# Minibinder mutants against flagellar operon protein TIGR03826

The target is flagellar operon protein TIGR03826 from Alteribacillus, possibly a single domain of it.

Target sequence: MGEAKVFCEDCGALTPNMGANLCADCYLRYRDDYVTVRNYVKQKQAPTVLEASTTTGVSVRRIQKMVRERMISIKEA

Starting binder sequence: NSSKLRTLELSKIEMQFVAVMLMKMIEEAEKNGEDASDLEEAFSRARRALNEGKPIEKETEEGPLLHFPIDVPEDMVDLVKSIVKELN

Predicted starting complex, target first:
């Protein structure tokens, strides 16, 4: 693992960059949150980020990260 | 050793999960004194696809989402697919 490294956005640990700026452990928590939000979005007609956050308990910042990274498509309008 | 590559198209979440799981498998192999060179190659390719790749837009049930092509050594294709399957 001699690759370029970044600091994990969540815990600050130095980690190889895997495209999410998270270390492996924090990535696994992020992945769990992703599954929760994805399942909510699939069941709901045109939810907002705030509605998803309030219902799932996943922070607005984290859901916005998912949208920025094109992992989830949420319509604000 | 193989120069034969297969192209897979993975979503961003799939590619990230593959990279994380390969990193964990590399750590386990090194702990056991096992050769991890094939795993390291696949890990490096997944990281480059995420960081330097040219994503392809694909229509999904959730709308258009980005997918990343990755060239995987043929003997690693089944492993990568099994990791993706674990993601559900």
């Amino acid at each position: 693992m001699g690759e370029a490294k970044v600091f994990c956005e969540d815990c600050g640990a130095l980690t190889p960059n895997m495209g999410a700026n998270l270390c492996a452990d924090c990535y696994l928590r992020y992945r769990d949150d992703y599954v929760t939000v994805r399942n909510y979005v699939k069941q709901k007609q045109a939810p907002t980020v705030l509605e998803a956050s309030t219902t799932t308990g996943v922070s607005v910042r984290r859901i916005q990260k998912m949208v920025r990274e094109r992992m989830i498509s949420i319509k604000e309008a | 050793n193989s120069s034969k590559l297969r192209t897979l198209e993975l979503s961003k979440i799939e590619m990230q999960f593959v990279a994380v799981m390969l990193m964990k498998m590399i750590e386990e192999a090194e702990k056991n004194g096992e050769d991890a060179s094939d795993l390291e190659e696949a890990f490096s390719r997944a990281r480059r696809a995420l960081n330097e790749g040219k994503p392809i837009e694909k229509e999904t049930e959730e709308g258009p989402l980005l997918h990343f092509p990755i060239d995987v050594p043929e003997d690693m294709v089944d492993l990568v697919k099994s990791i993706v399957k674990e993601l559900n």

All structures and outcomes described here are computed predictions, not experimental measurements.

## Binder helices 2 and 3

The mutation L87W, in binder helix 3, leaves predicted affinity about the same. The starting design has no reliably placed binding mode. In the mutant, W87 lies against target R31, Y34 and V35, and its backbone hydrogen-bonds to R31. These contacts bring no clear gain, so the starting design is kept.

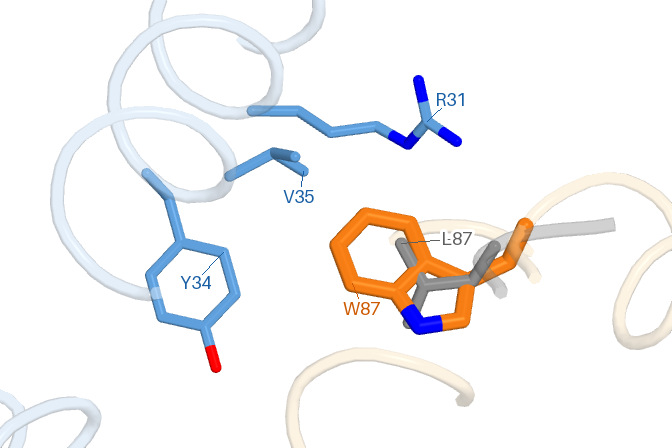
L87W beside target R31, Y34 and V35, with the old side chain in gray, the new one in orange and target residues in blue. Here and below, any dashes link polar atoms that lie close in one sampled model; the text goes by what most predictions agree on, which may be fewer bonds.

A mutant combining R47I and L50M in helix 2 with L65A in strand 3 also ranks level with the start. Its position on the target remains uncertain, so there are no dependable contacts to interpret. None of these mutations is retained.

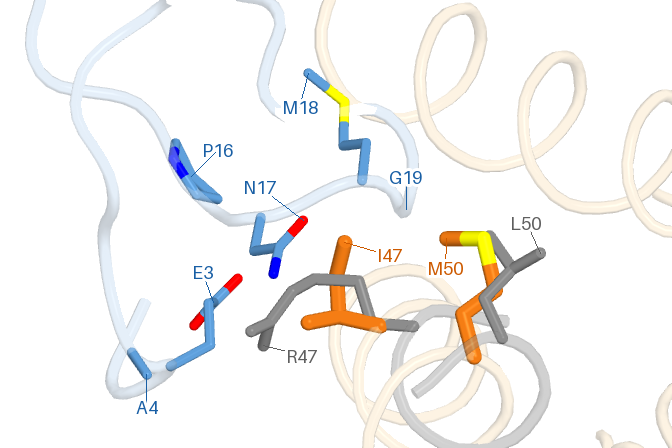
R47I and L50M with target E3, A4 and P16 to G19.

R47Q, in helix 2, is predicted to be helpful and gives the best design so far. The binder now has a defined placement, with Q47 resting against target E3 and hydrogen-bonding to the backbone of target N17. Glutamine is shorter than arginine and can both donate and accept hydrogen bonds, which may suit the exposed backbone of these loops. Isoleucine, tried here alongside other mutations, has no such polar group.

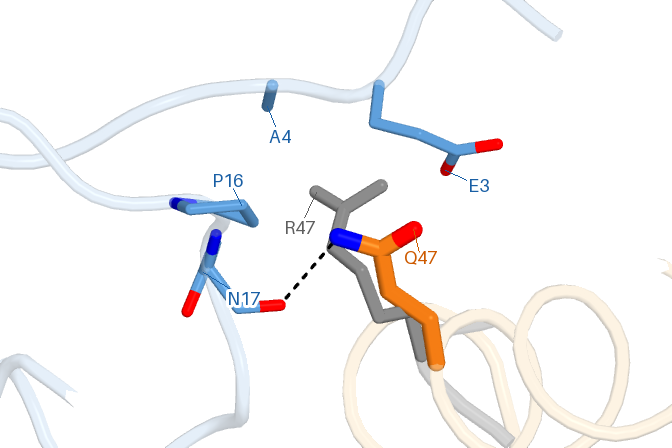
R47Q with target E3, A4, P16 and N17.

## Binder helix 1 and the target loop around M18

With I13V in helix 1, predicted affinity is essentially unchanged. I13 touches target Y27, Y34 and M71. The smaller valine gives up the packing on Y27 but keeps the rest, along with a backbone hydrogen bond to Y27. Binder L87 also loses its backbone bond to target R31. The losses appear to cost little, but nothing is gained and I13 stays.

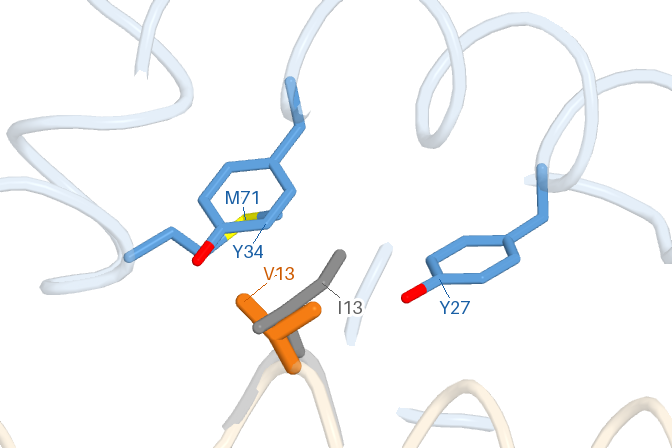
I13V with target Y27, Y34 and M71.

The helix 2 mutant L50Y ranks worse than the best design so far and is dropped. L50 sits against target M18, a good nonpolar match, whereas with tyrosine the complex can no longer be placed with confidence. A rigid ring with a polar tip may fit poorly beside this loop.

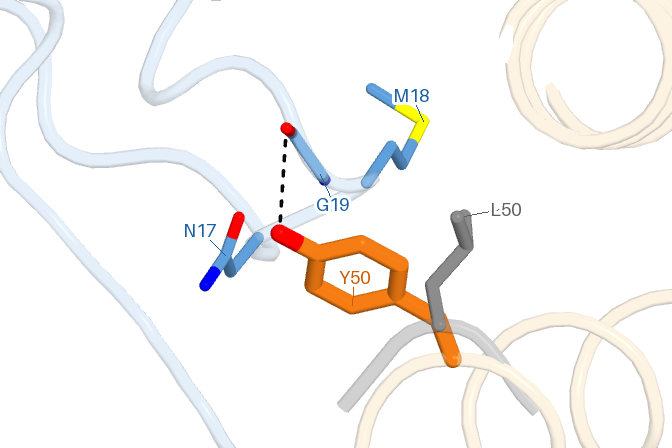
L50Y with target N17, M18 and G19.

Together, K12R and F17Y in helix 1 and A36S in a loop are predicted to be harmless, though no improvement. K12 only grazes target G19, E69 and M71, while R12 lies along E69 and M71 and hydrogen-bonds to the E69 backbone. Y17 keeps the phenylalanine's packing on target Y27 and R31 and adds L28, but lacks its backbone bond to Y27. Binder L87 again loses its bond to target R31, and position 36 has no lasting contact in either form. Gains and losses may offset each other, and the set is not adopted.

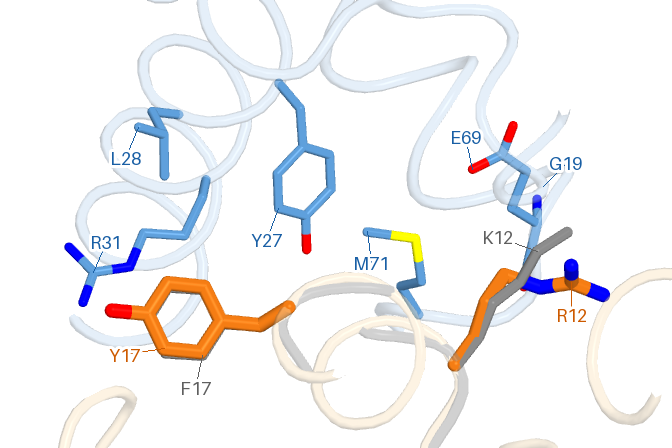
F17Y and K12R with target G19, Y27, L28, R31, E69 and M71.

Predicted affinity is lower when V20L in helix 1 is combined with L50F and N51Q in helix 2. Beforehand, V20 nestles among target M18, A24, Y27 and L28, L50 touches M18, and N51 hydrogen-bonds to the side chain and backbone of target N17. The mutant has no trustworthy placement and is discarded. Each new side chain is larger, so crowding is plausible, but no single mutation can be blamed.

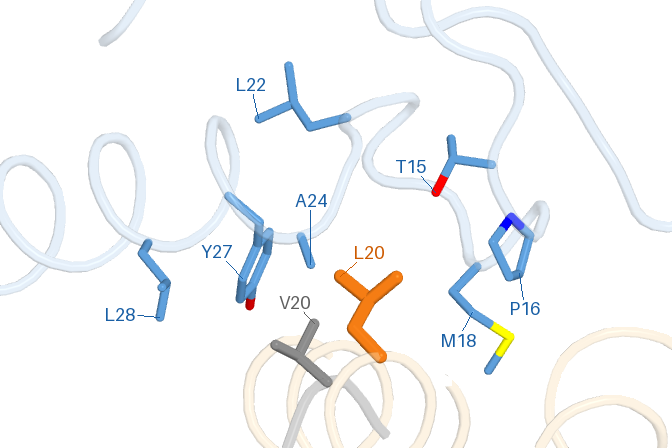
V20L with target T15, P16, M18, L22, A24, Y27 and L28.

R48Y, in helix 2, makes no appreciable difference to the ranking and is not kept. Neither arginine nor tyrosine stays in contact with the target, which probably explains the indifference. Binder F43 picks up a contact with target P16, to no evident benefit.

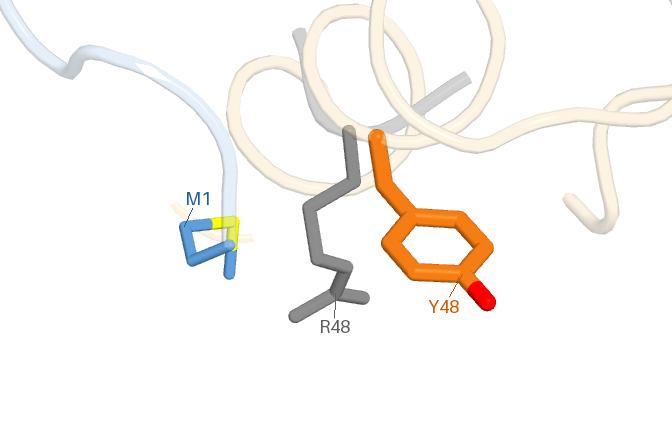
R48Y with target M1.

The helix 1 mutant M23Y ranks better and becomes the best design so far. Tyrosine covers the same target residues as methionine, P16 and M18, but its flat ring may seat more firmly, as aromatic rings often do against proline. The rest of the helix also engages further: binder Q16 touches target G19 and hydrogen-bonds to Y27, and binder K24 reaches target A24. Binder L50 loses its contact with M18.

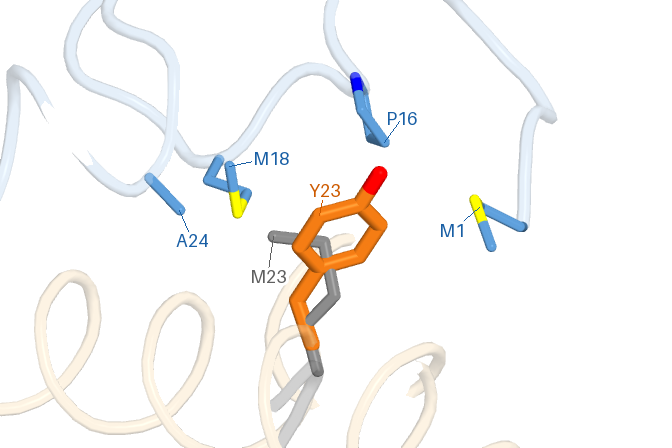
M23Y with target M1, P16, M18 and A24.

## Binder strand 3 and the target's C-terminal loop

Predicted affinity is higher with L66P in strand 3, and the mutation is carried forward. Both leucine and proline lean on target R70, so the contact changes lie elsewhere. Binder P64 gains a backbone hydrogen bond to R70, and binder E61 forms a salt bridge with target K42. Meanwhile, binder K12, I13 and L65 lose their packing on target E69, Y27 and M71, respectively. Proline restricts the backbone and may hold this segment in a shape that suits the target loop.

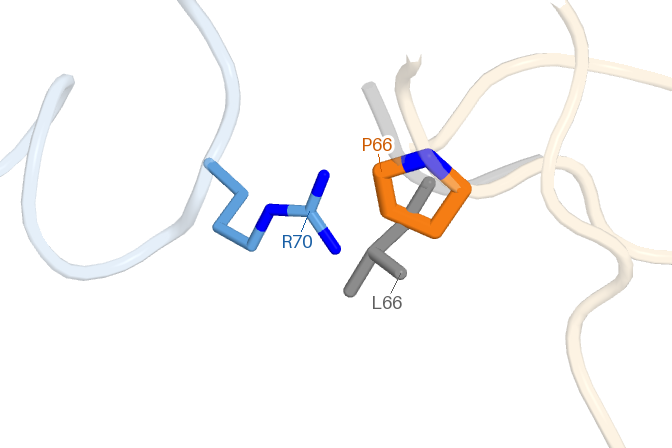
L66P with target R70.

The combination of K12R and F17W in helix 1 with N51I in helix 2 is predicted to be helpful, and all three join the best design so far. R12 keeps the lysine's contact with target M71, adds packing on E69 and hydrogen-bonds to the E69 backbone. W17 presents a broader ring to the same target Y27, L28 and R31. I51 trades a hydrogen bond to target N17 for packing on G2 and N17.

Nearby, binder F43 and L50 come to rest on target P16 and M18, and Q47 bonds to the backbone of target A4, while I13 loses its backbone bond to Y27. Fuller coverage of the surface may explain the gain, but the credit belongs to the group. K12R also appeared in an earlier combination that brought no improvement.

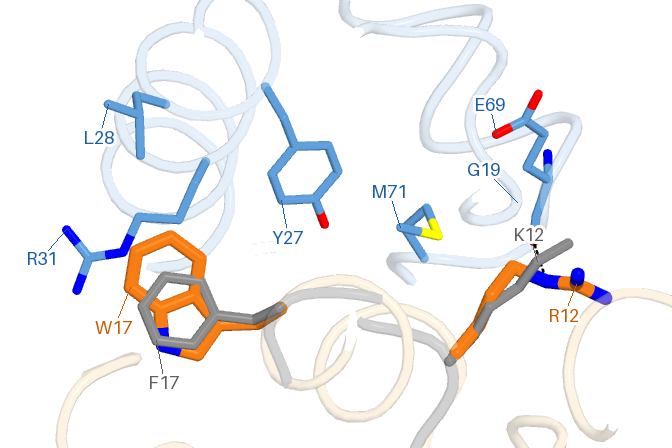
F17W and K12R with target G19, Y27, L28, R31, E69 and M71.

## The binder face opposite target residues 17 to 38

A mutant carrying I13V, L50F and L87A, one in each helix, ranks worse and is set aside. V13 preserves the contacts with target Y34 and M71. F50 extends from target M18 onto N17 and G19, and A87 keeps the backbone bond to target R31 but no longer packs against it. Either the ring at 50 or the lost packing at 87 could be responsible, and this mutant does not separate the effects.

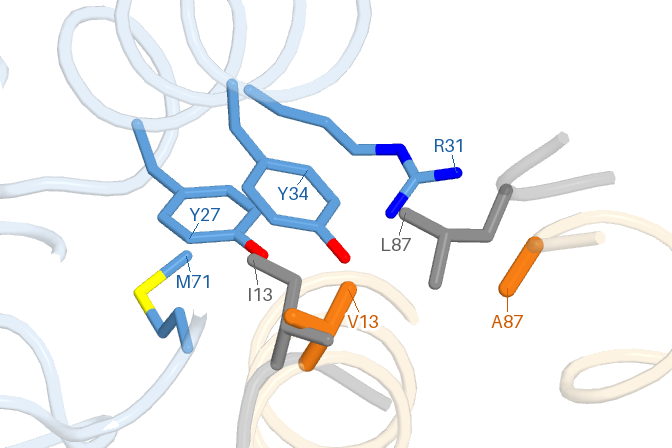
I13V and L87A with target Y27, R31, Y34 and M71.

Q16W, in helix 1, is predicted to be harmful, so glutamine stays. Q16 hydrogen-bonds to target Y27 and the backbone of G19, while packing on Y27 and M71. Tryptophan spreads over target M18, A20, Y27, Y30, R31 and M71 but makes neither bond. Binder Y23, K24 and L87 gain contacts, whereas R12, W17 and V20 come away from target E69, L28 and A24, respectively. The broader footprint apparently cannot make up for the lost hydrogen bonds and the disturbed neighbours.

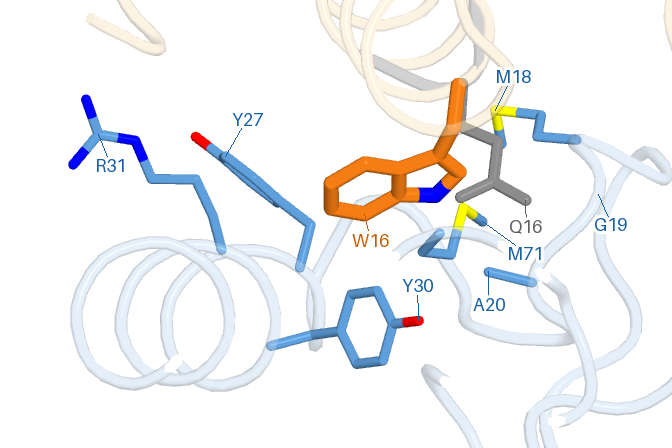
Q16W with target M18, G19, A20, Y27, Y30, R31 and M71.

On the present background, L50Y gives lower predicted affinity and is not retained. This time the complex stays defined. Tyrosine leaves target M18 to lie on N17 and G19, hydrogen-bonding to the G19 backbone, and binder E62 loses its backbone bond to target S73. Every mutant with a ring at position 50 has ranked worse, including those with phenylalanine, which suggests a problem of shape or bulk beyond the hydroxyl group.

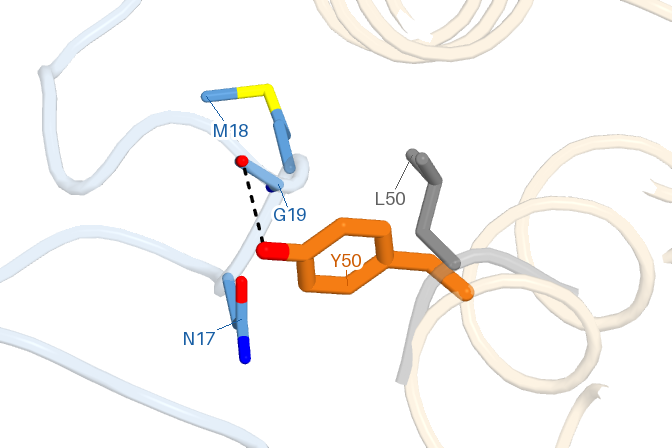
L50Y with target N17, M18 and G19.

Combining V20L in helix 1, E52V in helix 2 and N88E at the C-terminus makes the design rank far worse, and the set is rejected. L20 touches the same target M18, A24 and Y27 as valine, and position 52 stays clear of the target. E88 loses the asparagine's hydrogen bond to target R38 and forms no lasting salt bridge in its place.

Binder L50 gains a contact with target G19, but binder Q16 parts from M71, F43 from P16, and K24 from its salt bridge with D25. The longer leucine may push helix 1 out of position, although the mutations were not tried separately.

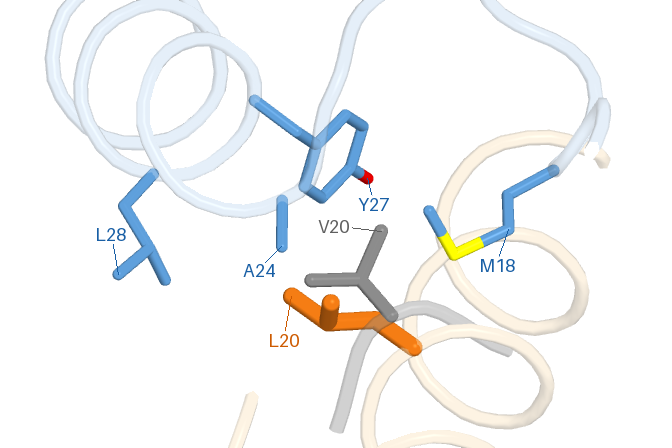
V20L with target M18, A24, Y27 and L28.

I13V alone on this background leaves the ranking about where it was, and isoleucine is kept. Valine still meets target Y34 and M71. Binder R12 and Q16 lose contact with M71, and binder L87 gains packing on Y34 while losing its backbone bond to R31. This neutral result points toward L50F or L87A as the cause of the decline in their earlier combination with I13V.

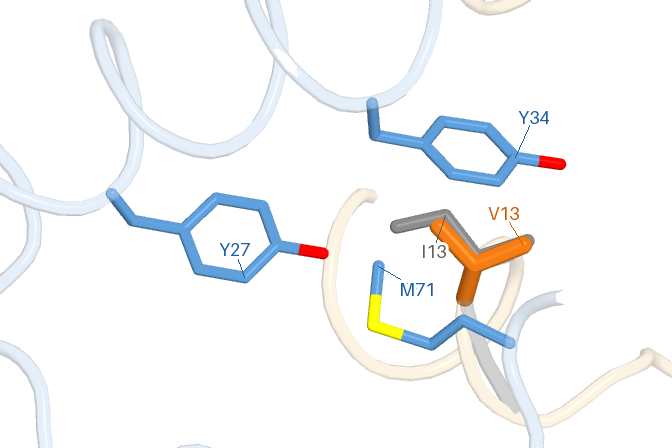
I13V with target Y27, Y34 and M71.

## The whole interface

The best design overall carries K12R, F17W, M23Y, R47Q, N51I and L66P. It ranks far better than the start, and its interface is predicted with confidence.

Final binder sequence: NSSKLRTLELSRIEMQWVAVMLYKMIEEAEKNGEDASDLEEAFSRAQRALIEGKPIEKETEEGPLPHFPIDVPEDMVDLVKSIVKELN

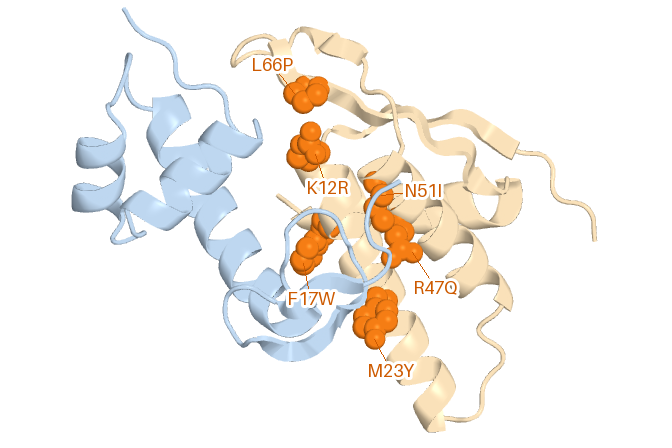
The final complex, with the target in pale blue, the binder in pale orange and side chains that differ from the start as orange spheres.

The predictions favor a binder whose helix 1 covers the largely nonpolar target surface formed by P16, M18, A24, Y27, L28, Y34 and M71. This means tyrosine at binder position 23, an aromatic ring at 17, compact valine at 20, and isoleucine or valine at 13. Within this face, position 16 is best left as a glutamine that bonds to target G19 and Y27. At its edge, R12 reaches the target E69 backbone and K24 pairs with target D25.

On helix 2, the models favor glutamine at 47 for the exposed backbone of target A4 and N17, with nonpolar F43, L50 and I51 around target P16 to M18. Proline at 66 is preferred against target R70, which binder E57 and P64 also engage. Binder L87 and N88 complete the interface at target R31 and R38. Support for R12, W17 and I51 comes only from their combination.

The predictions argue against tryptophan at 16 and aromatic rings at 50. Less certainly, because these appear only in combinations, they disfavor leucine at 20, alanine at 87 and glutamate at 88. Positions 36, 48 and 52 make no lasting contact and are expected to offer little. Added bulk can bring new contacts without higher predicted affinity, so the existing hydrogen bonds and close fit are worth preserving.